# Fitting an antibody to a charged and aromatic protein surface

A surface that mixes charges with aromatic rings poses a chemical dilemma. Covering a ring is usually favorable, but covering a charge strips away its water, a cost that a well-placed partner must repay. The target here, a putative bacterial tRNA (cytidine(34)-2'-O)-methyltransferase, presents such a surface: a helix bearing lysine, tyrosine and arginine, beside loops with several acidic residues.

Target sequence: MPLNIVLVEPEIPQNTGNIVRTCAATGSRLHLVRPLGFSVEDKYLKRSGLDYWNLVDITYYDSFDELREKYKDGLFYYATTKAKKTHSDVEYKDNTFIVFGKETKGLPESLLNANKEYCIRIPMVDIEAARSLNLANSVSIVVYEGLRQLKYPNMR

The binder is an antibody Fv, made of the variable domains of a heavy chain (HC) and a light chain (LC).

Starting design: VH: QVQLQQSGPRLVRPSQTLSLTCAISGDSITNDKNEWSWIRQSPSRGLEWLGRTEYQDKWSNEYAVSVKSRITVNPDTSRNQFTLQLNSVTPEDTALYYCARDNFDDDPPGFEYWGQGTLVTVSS VL: QSALTQPASVSGSPGQSITISCTGTSSDVDDERAITWYQQHPDKAPKVLLYYNFFRPSGVSSRFSGSKSGNTASLTISGLQAEDQADYHCSSDVPGLGDVFGGGTKLTVL

In silico complex, binder last:
């Protein structure tokens, strides 16, 4: 049933903590690909996600390749501002993986180029000052589109 | 604007208790986005975080290991202030003492707001 | 002893670039730690200069940049100006120890 959220090398502990809260509320699994820009004991992370951290299935990986090999038959979408398809133009299924990059640079170009047909973007107005969407907000937007398509299983 | 205003004595004798107060304006001490800390600065030790208090449905405190046996940080919600109490002081406690707010949600995180500083001398 | 080590002083001439290091000296301070940098002018409280190793708060000049390699974080000031003369402190939240500051670095602009 769950969606799978993948954060590749996240840099801001508050964003990860807020994403843990979203995962707890939605029954989603969280996958963290090292290196993290912060300790998992970071006080800002603990403040933002502490009450929910133990409610979420959280798995750590030393590389994206490790995760991808573990789930080689999985359906993966890659969030980027440069994708042709929007986040709502694709079909989400049970256990779909949605991959997000680091706050400063997003996902590596090599990963995006290898997976062009599975890249998705959140539509945004074309304004220079609005080019940076907060990572936690981006995760919530895409997760809830996937959940809308799955008809909010076991949710009210 | 958030402001932190410190008060307290500047001279304390050895073995006595150092007591300082930090009054907060422009924010509430029960704002759950913040922690309230005491930090001191001396030429020999630089900046040294001493302890904090914060409110998350209840009050909690954390203290630096170096002073943990001697320190208390007390919030006072009715006066919107918090105090430092450091017992059994020695001349090595001579320093410039600051109160500071650490923000967990506003940009930037870290100790962005500081009191004016109180130079406390511990001497006979 | 601080778990974060900084040089006691650095100097540079106007227009040059300088770098201040902040090195973890124990297993409690590893390559996943987030470093905050503070600038402190004489008789003033510190202010946040960089957070989470290299993010700049609004209003901080892009002449200030941060980087991290292993246990060492670095603050770089390019296009050095007279007003950059100040003390610079690094800090990190270290589990079990609370907030830890480096010893501070005095920057002199020649």
């Amino acid at each position: 049933m769950p969606l799978n959220i993948v954060l590749v090398e996240p840099e801001i502990p508050q964003n990860t903590g807020n994403i843990v809260r979203t995962c707890a509320a939605t029954g989603s699994r969280l996958h963290l690909v090292r290196p993290l820009g912060f300790s998992v004991e970071d006080k800002y992370l603990k403040r933002s996600g502490l009450d929910y951290w133990n409610l979420v299935d959280i798995t750590y990986y030393d590389s994206f390749d490790e995760l991808r090999e573990k789930y080689k038959d999985g359906l993966f979408y890659y969030a980027t501002t440069k994708a042709k398809k929007t986040h709502s133009d694709v079909e989400y299924k049970d256990n779909t993986f949605i991959v997000f990059g680091k706050e400063t640079k997003g996902l590596p170009e090599s990963l995006l180029n290898a997976n062009k047909e599975y890249c998705i973007r959140i539509p945004m107005v074309d304004i220079e000052a609005a080019r940076s969407l907060n990572l936690a907000n981006s995760v919530s937007i895409v997760v809830y589109e996937g959940l809308r398509q799955l008809k909010y299983p076991n949710m009210r | 604007q958030v402001q932190l205003q410190q008060s307290g004595p500047r001279l304390v004798r050895p073995s006595q208790t150092l007591s300082l107060t930090c009054a907060i304006s422009g924010d509430s001490i029960t704002n759950d986005k913040n922690e309230w800390s005491w930090i001191r600065q001396s030429p020999s030790r630089g900046l040294e975080w001493l302890g904090r208090t914060e409110y998350q449905d209840k009050w909690s405190n954390e203290y630096a290991v170096s002073v943990k046996s001697r320190i208390t940080v007390n919030p006072d919600t009715s006066r919107n202030q918090f105090t430092l109490q450091l017992n059994s002081v020695t001349p090595e406690d001579t320093a410039l003492y600051y109160c500071a707010r650490d923000n967990f949600d506003d940009d930037p995180p870290g100790f962005e707001y500081w009191g004016q500083g109180t130079l406390v001398t511990v001497s006979s | 002893q601080s778990a974060l080590t900084q040089p006691a002083s650095v100097s540079g001439s106007p227009g040059q670039s300088i770098t201040i290091s902040c090195t973890g000296t124990s297993s409690d301070v590893d390559d996943e730690r987030a470093i905050t940098w503070y600038q402190q002018h004489p008789d003033k409280a510190p202010k946040v200069l960089l957070y989470y190793n290299f993010f700049r708060p609004s209003g901080v000049s892009s002449r200030f940049s941060g980087s991290k390699s292993g246990n060492t974080a670095s603050l770089t000031i390019s296009g050095l100006q007279a007003e950059d003369q100040a003390d610079y402190h690094c800090s990190s939240d270290v589990p079990g120890l609370g907030d830890v500051f480096g010893g501070g670095t005095k920057l002199t602009v020649l």

All structures and binding outcomes described here are computed predictions, not assay results. Binder residues carry HC or LC, and residues without a prefix belong to the target. Numbering runs sequentially along each chain instead of following an antibody scheme. Each variant is made from the best design so far and compared with it.

## Around the target's K43 and R47

Should LC D99→P be avoided? Yes, predicted binding drops. In CDR-L3, LC D99 forms a salt bridge with the target's K43. Proline has no charge and restricts the backbone, and either could explain the loss, though the variant cannot be placed reliably on the target. The starting design stays.

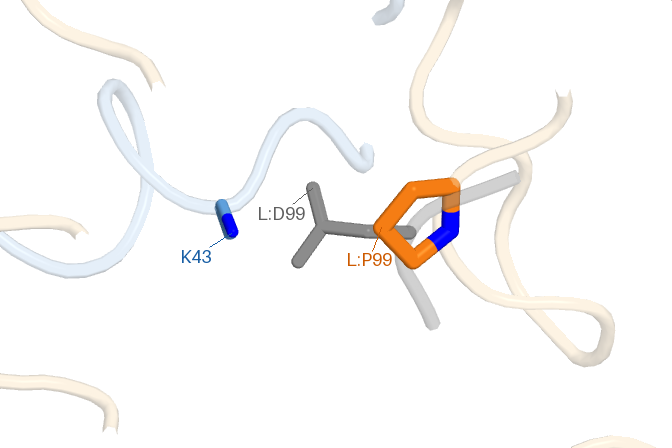
LC D99→P beside K43, with the old side chain in gray, the new one in orange and the target in blue. Dashes in these pictures mark polar contacts in a single prediction; the discussion ignores those that don't recur across predictions.

Does combining HC K33→D with HC N34→Y make a weaker binder? Yes, it is predicted to be weaker, and the pair is dropped. These CDR-H1 positions have little contact to lose: HC K33 grazes R47, and HC N34 has no steady partner on the target. With the new arrangement uncertain, contacts do not explain the result.

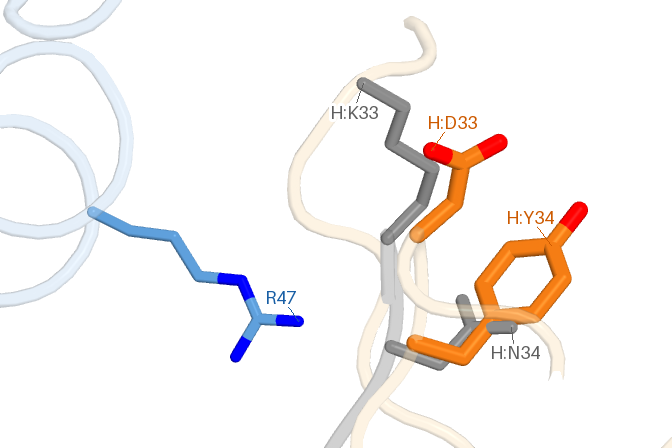
HC K33→D and HC N34→Y, shown with the target's R47.

Is the variant with LC A34→W and LC P95→A worse at binding than the best design so far? Yes, it is computed to be far worse and is discarded. LC A34 in CDR-L1 lightly touches G37, F38 and D42, while LC P95 in CDR-L3 rests against E41. Tryptophan may crowd the target's loop, and alanine may loosen CDR-L3, but no dependable structure emerges to separate these effects.

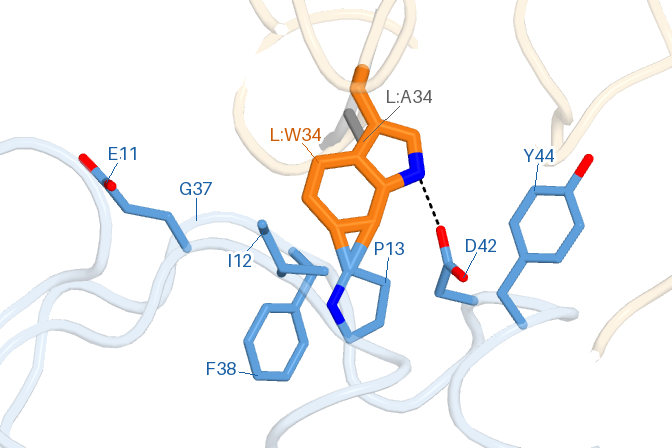
LC A34→W amid target residues including G37, F38, D42 and Y44.

Is HC R52→F a gain, a loss or neutral for binding? It is a predicted loss, so arginine stays. This CDR-H2 residue holds a positive charge near the positive K43, which looks like a flaw. Yet phenylalanine removes that repulsion without yielding a convincing complex. The arginine may support the antibody's own structure in a way its target contacts do not reveal.

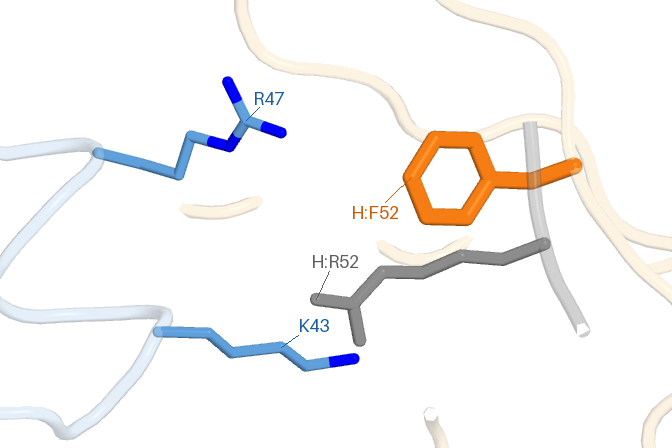
HC R52→F with the target's K43 and R47.

## The rim of the interface

Should HC Q56→E together with LC F54→I be avoided? Yes, modelled binding falls, and neither is kept. HC Q56 in CDR-H2 lies against R47, and LC F54 in CDR-L2 covers E11 and T104. Glutamate could in principle pair with R47, and isoleucine is still hydrophobic, but the variant's placement is too uncertain to show what either does.

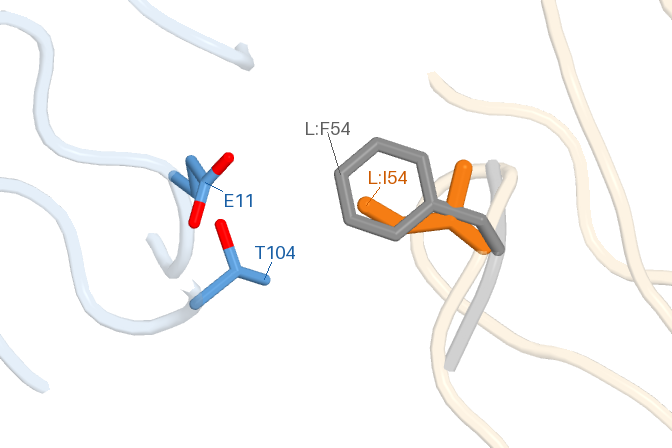
LC F54→I beside the target's E11 and T104.

Might LC V94→E make this a weaker binder? It is predicted to be stronger, in fact, and becomes the best design so far. Neither valine nor glutamate at this CDR-L3 position keeps a steady contact with the target, so no direct interaction explains the gain. A change in the loop's shape or solvation is one possibility.

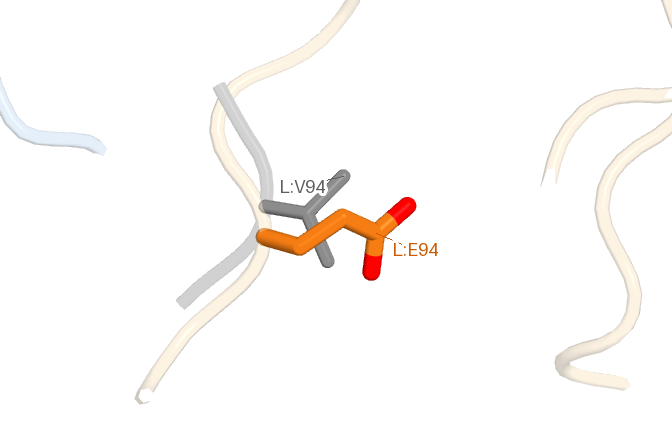
LC V94→E, with no target residue near enough to be drawn.

## CDR-H3 and the surroundings of Y44

Is HC P108→I worse at binding than the best design so far? Yes, far worse in the prediction, so proline stays. HC P108 has no lasting target contact, yet its replacement leaves no well-defined complex. Because proline limits backbone motion, it may hold CDR-H3 in a shape that lets its neighbors reach the target.

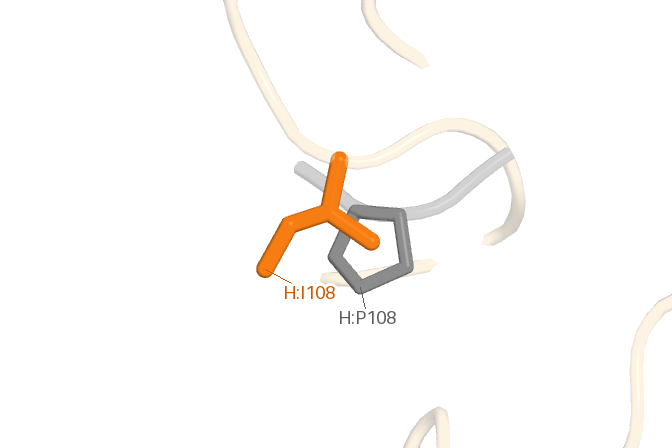
HC P108→I, with no target residue close enough to show.

Does HC P109→T count as a gain, a loss or neutral? It is a large computed loss and is rejected. The ring of HC P109 sits against Y44, a common and favorable pairing of proline with an aromatic side chain. Threonine probably gives up both that fit and some loop stiffness, although its own position is unresolved.

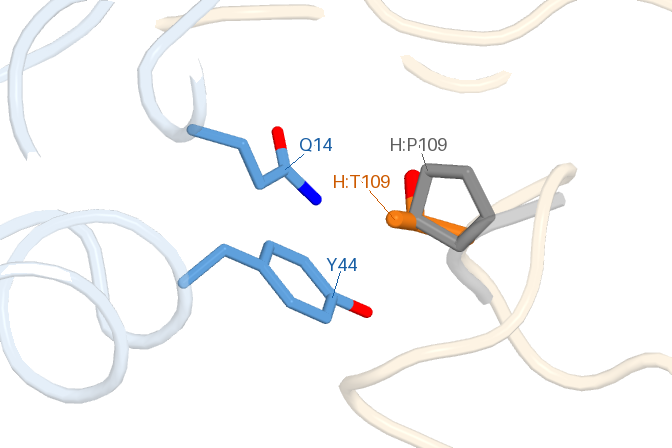
HC P109→T near the target's Q14 and Y44.

Should HC F104→Y with LC N53→A be avoided? Not necessarily; predicted binding is about the same, though the pair is not carried forward. Tyrosine at HC 104 lies against K43, Y44 and R47 as phenylalanine does, but the backbone hydrogen bond to Q14 disappears. In CDR-L2, alanine loses the hydrogen bond from LC N53 to the backbone of G37. Meanwhile HC Q56 gains one to R47, so the changes may offset each other.

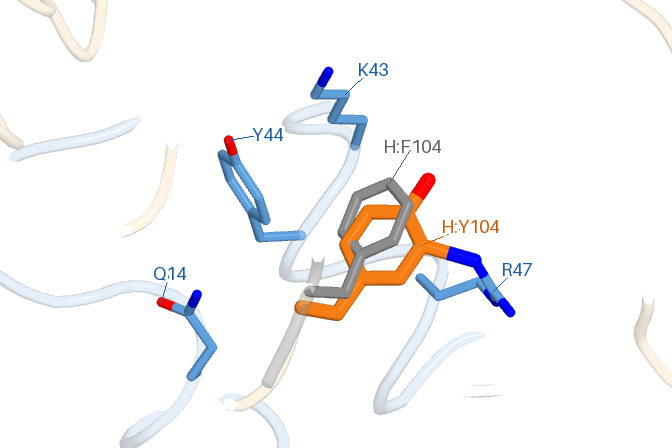
HC F104→Y among the target's Q14, K43, Y44 and R47.

Do HC D102→M and LC D99→N together weaken the binder? Yes, it is expected to be much weaker, and both aspartates stay. Each forms a salt bridge with K43, and HC D102 also touches and hydrogen-bonds to Y44. The variant has no trustworthy bound structure. Taking both charges from the lysine at once is a plausible cause, but the share of each is unknown.

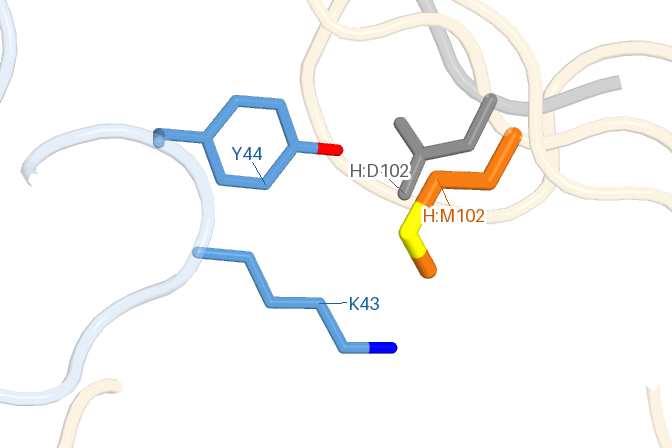
HC D102→M beside the target's K43 and Y44.

Is the variant with HC G110→P and LC F54→T worse than the best design so far? Yes, its modelled binding is far worse, and it is set aside. The backbone of HC G110 hydrogen-bonds to Y44. Proline lacks an amide hydrogen and cannot adopt many of glycine's conformations, so it may disrupt that geometry. Threonine also offers E11 and T104 less surface than LC F54 does. Neither new residue can be located with confidence.

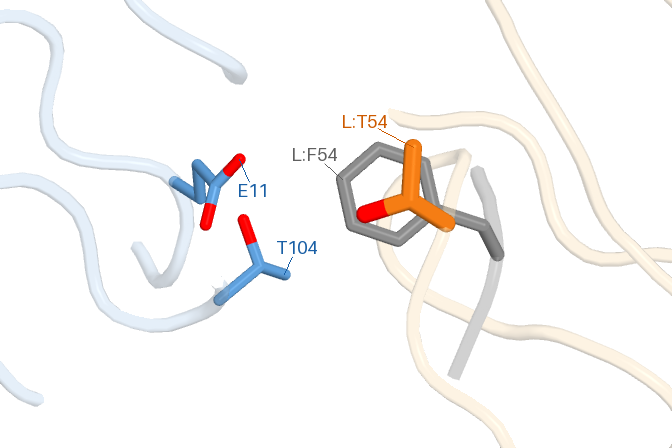
LC F54→T with the target's E11 and T104.

Is HC E54→Y with HC D102→V a gain, a loss or neutral? It is a predicted loss, and neither is adopted. In CDR-H2, the salt bridge from HC E54 to R47 gives way to simple contact by tyrosine. Valine still touches Y44 but forfeits the hydrogen bond to it and the salt bridge to K43. Elsewhere, HC E35 gains a salt bridge to R47, and HC K33 comes near the like-charged R21. The rearranged charges apparently do not make up for those removed.

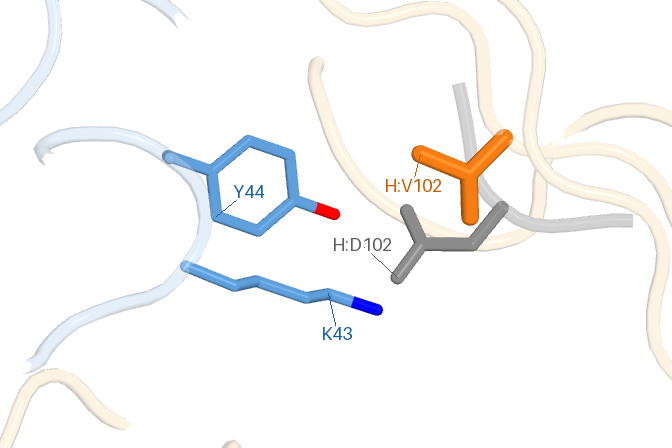
HC D102→V next to the target's K43 and Y44.

## Across the target's loops and helix

Should LC A34→S with LC L97→E be avoided? No, the pair boosts predicted binding and joins LC V94→E in the best design so far. In the design it replaces, LC A34 rests against F38, and serine keeps that contact. Neither residue at LC 97 in CDR-L3 steadily meets the target, and LC D93 now lies near the like-charged D42. These contacts do not account for the gain, and neither replacement can take sole credit.

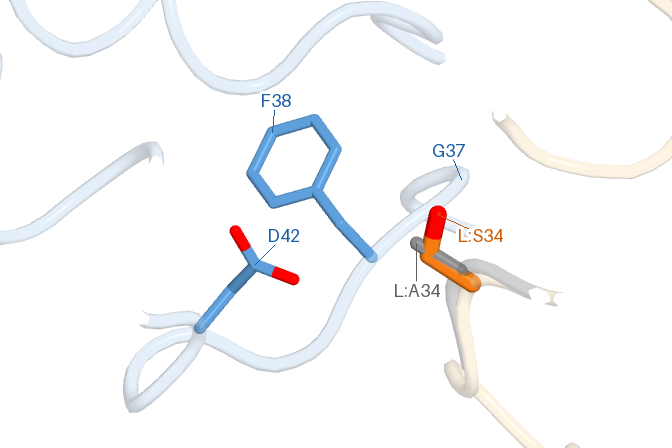
LC A34→S beside the target's G37, F38 and D42.

Would HC K33→Y with HC F104→D make a weaker binder? Yes, a far weaker one by computation, so it is dropped. HC K33 only brushes R47, whereas HC F104 spans K43, Y44 and R47 and hydrogen-bonds to Q14 through its backbone. No clear binding mode remains. Loss of the ring is the likelier cause, since aspartate cannot supply that broad surface even with positive charges nearby.

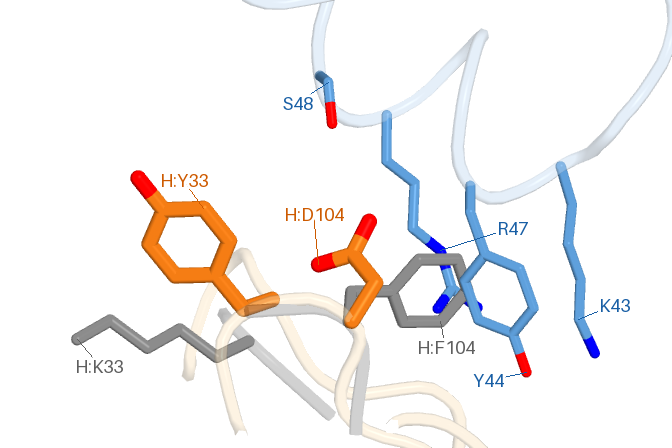
HC F104→D and HC K33→Y with the target's K43, Y44, R47 and S48.

Is the variant with HC N103→S and LC F54→K worse than the best design so far? Yes, it is predicted to bind far worse and is not kept. At HC 103 in CDR-H3, both residues merely skim Y44. Lysine at LC 54 keeps contact with E11 and adds a salt bridge to it, but loses T104. LC D93 also no longer sits close to D42. The contacts hardly explain so large a loss, although desolvating lysine or reshaping CDR-H3 could be costly.

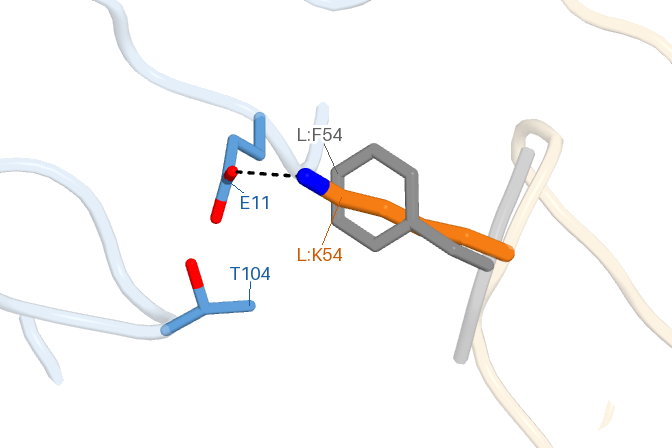
LC F54→K near the target's E11 and T104.

Does HC R52→P with LC S34→W amount to a gain, a loss or no change? It is a large modelled loss, and the pair is discarded. Proline removes the charge near K43 but may distort CDR-H2, while tryptophan puts a bulky ring where serine fits against F38. Crowding is again plausible, though the complex is too poorly defined to confirm it.

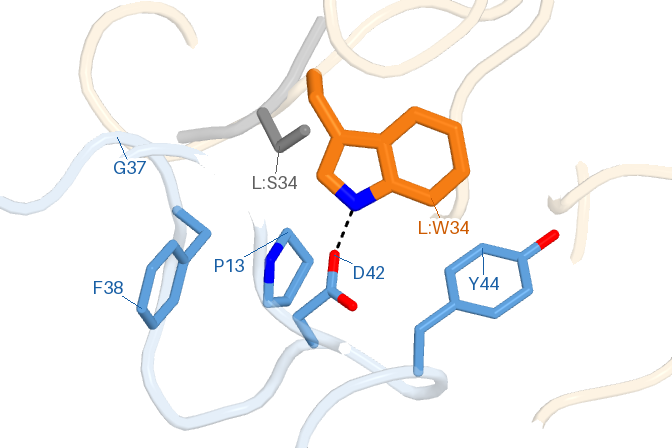
LC S34→W among the target's P13, G37, F38, D42 and Y44.

Should HC D102→I with LC F54→T be avoided? No, predicted binding improves, and both are kept. Isoleucine lies against Y44 without aspartate's hydrogen bond to it or salt bridge to K43. Threonine leaves E11 and only grazes T104. Also lost are the contact of HC Q56 with R47, that of LC Y52 with Y44, and the backbone hydrogen bond from HC F104 to Q14.

Lost contacts do not explain a gain. Perhaps a nonpolar neighbor suits Y44 while HC E35 and LC D99 still satisfy K43. The methionine and valine variants at HC 102 each remove another acidic partner as well, which may be why they fare differently. The result also suggests that HC G110→P is the main liability in the earlier variant containing LC F54→T.

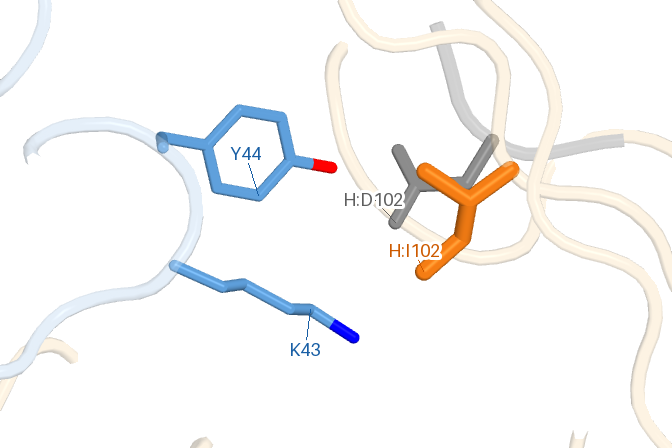
HC D102→I beside the target's K43 and Y44.

## The interface as a whole

The best design overall carries HC D102→I, LC A34→S, LC F54→T, LC V94→E and LC L97→E. It is predicted to bind far better than the starting design, and its modelled interface is moderately confident.

Final design: VH: QVQLQQSGPRLVRPSQTLSLTCAISGDSITNDKNEWSWIRQSPSRGLEWLGRTEYQDKWSNEYAVSVKSRITVNPDTSRNQFTLQLNSVTPEDTALYYCARINFDDDPPGFEYWGQGTLVTVSS VL: QSALTQPASVSGSPGQSITISCTGTSSDVDDERSITWYQQHPDKAPKVLLYYNTFRPSGVSSRFSGSKSGNTASLTISGLQAEDQADYHCSSDEPGEGDVFGGGTKLTVL

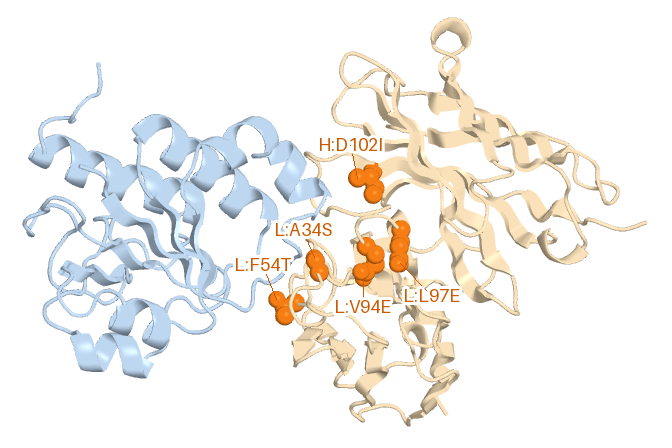
The final complex, with the target in pale blue, the binder in pale orange and the side chains that differ from the start as orange spheres.

The predictions favor acidic partners for the target's basic helix: HC E35 and LC D99 for K43, and HC E54 for R47. Around Y44 they favor a largely nonpolar surface, with an aromatic ring at HC 104, proline at HC 109 and glycine at HC 110. Isoleucine at HC 102 is favored in combination with threonine at LC 54.

The light chain covers the neighboring surface. LC E32 pairs with R34, LC Y52 and LC F55 lie over the stretch from E11 to Q14, and LC D93 meets the backbone of K43, although no variant tests these positions. LC P95 rests on E41, and a small residue at LC 34 appears to suit F38. Glutamates at LC 94 and LC 97 accompany gains without steady target contact.

The predictions argue against replacing HC P108 or HC R52 merely because one looks idle and the other repulsive, and against proline at LC 99. With less certainty, since these replacements come in pairs, they also disfavor tryptophan at LC 34, proline at HC 110, aspartate at HC 104, lysine at LC 54, and stripping several acidic partners from the helix at once.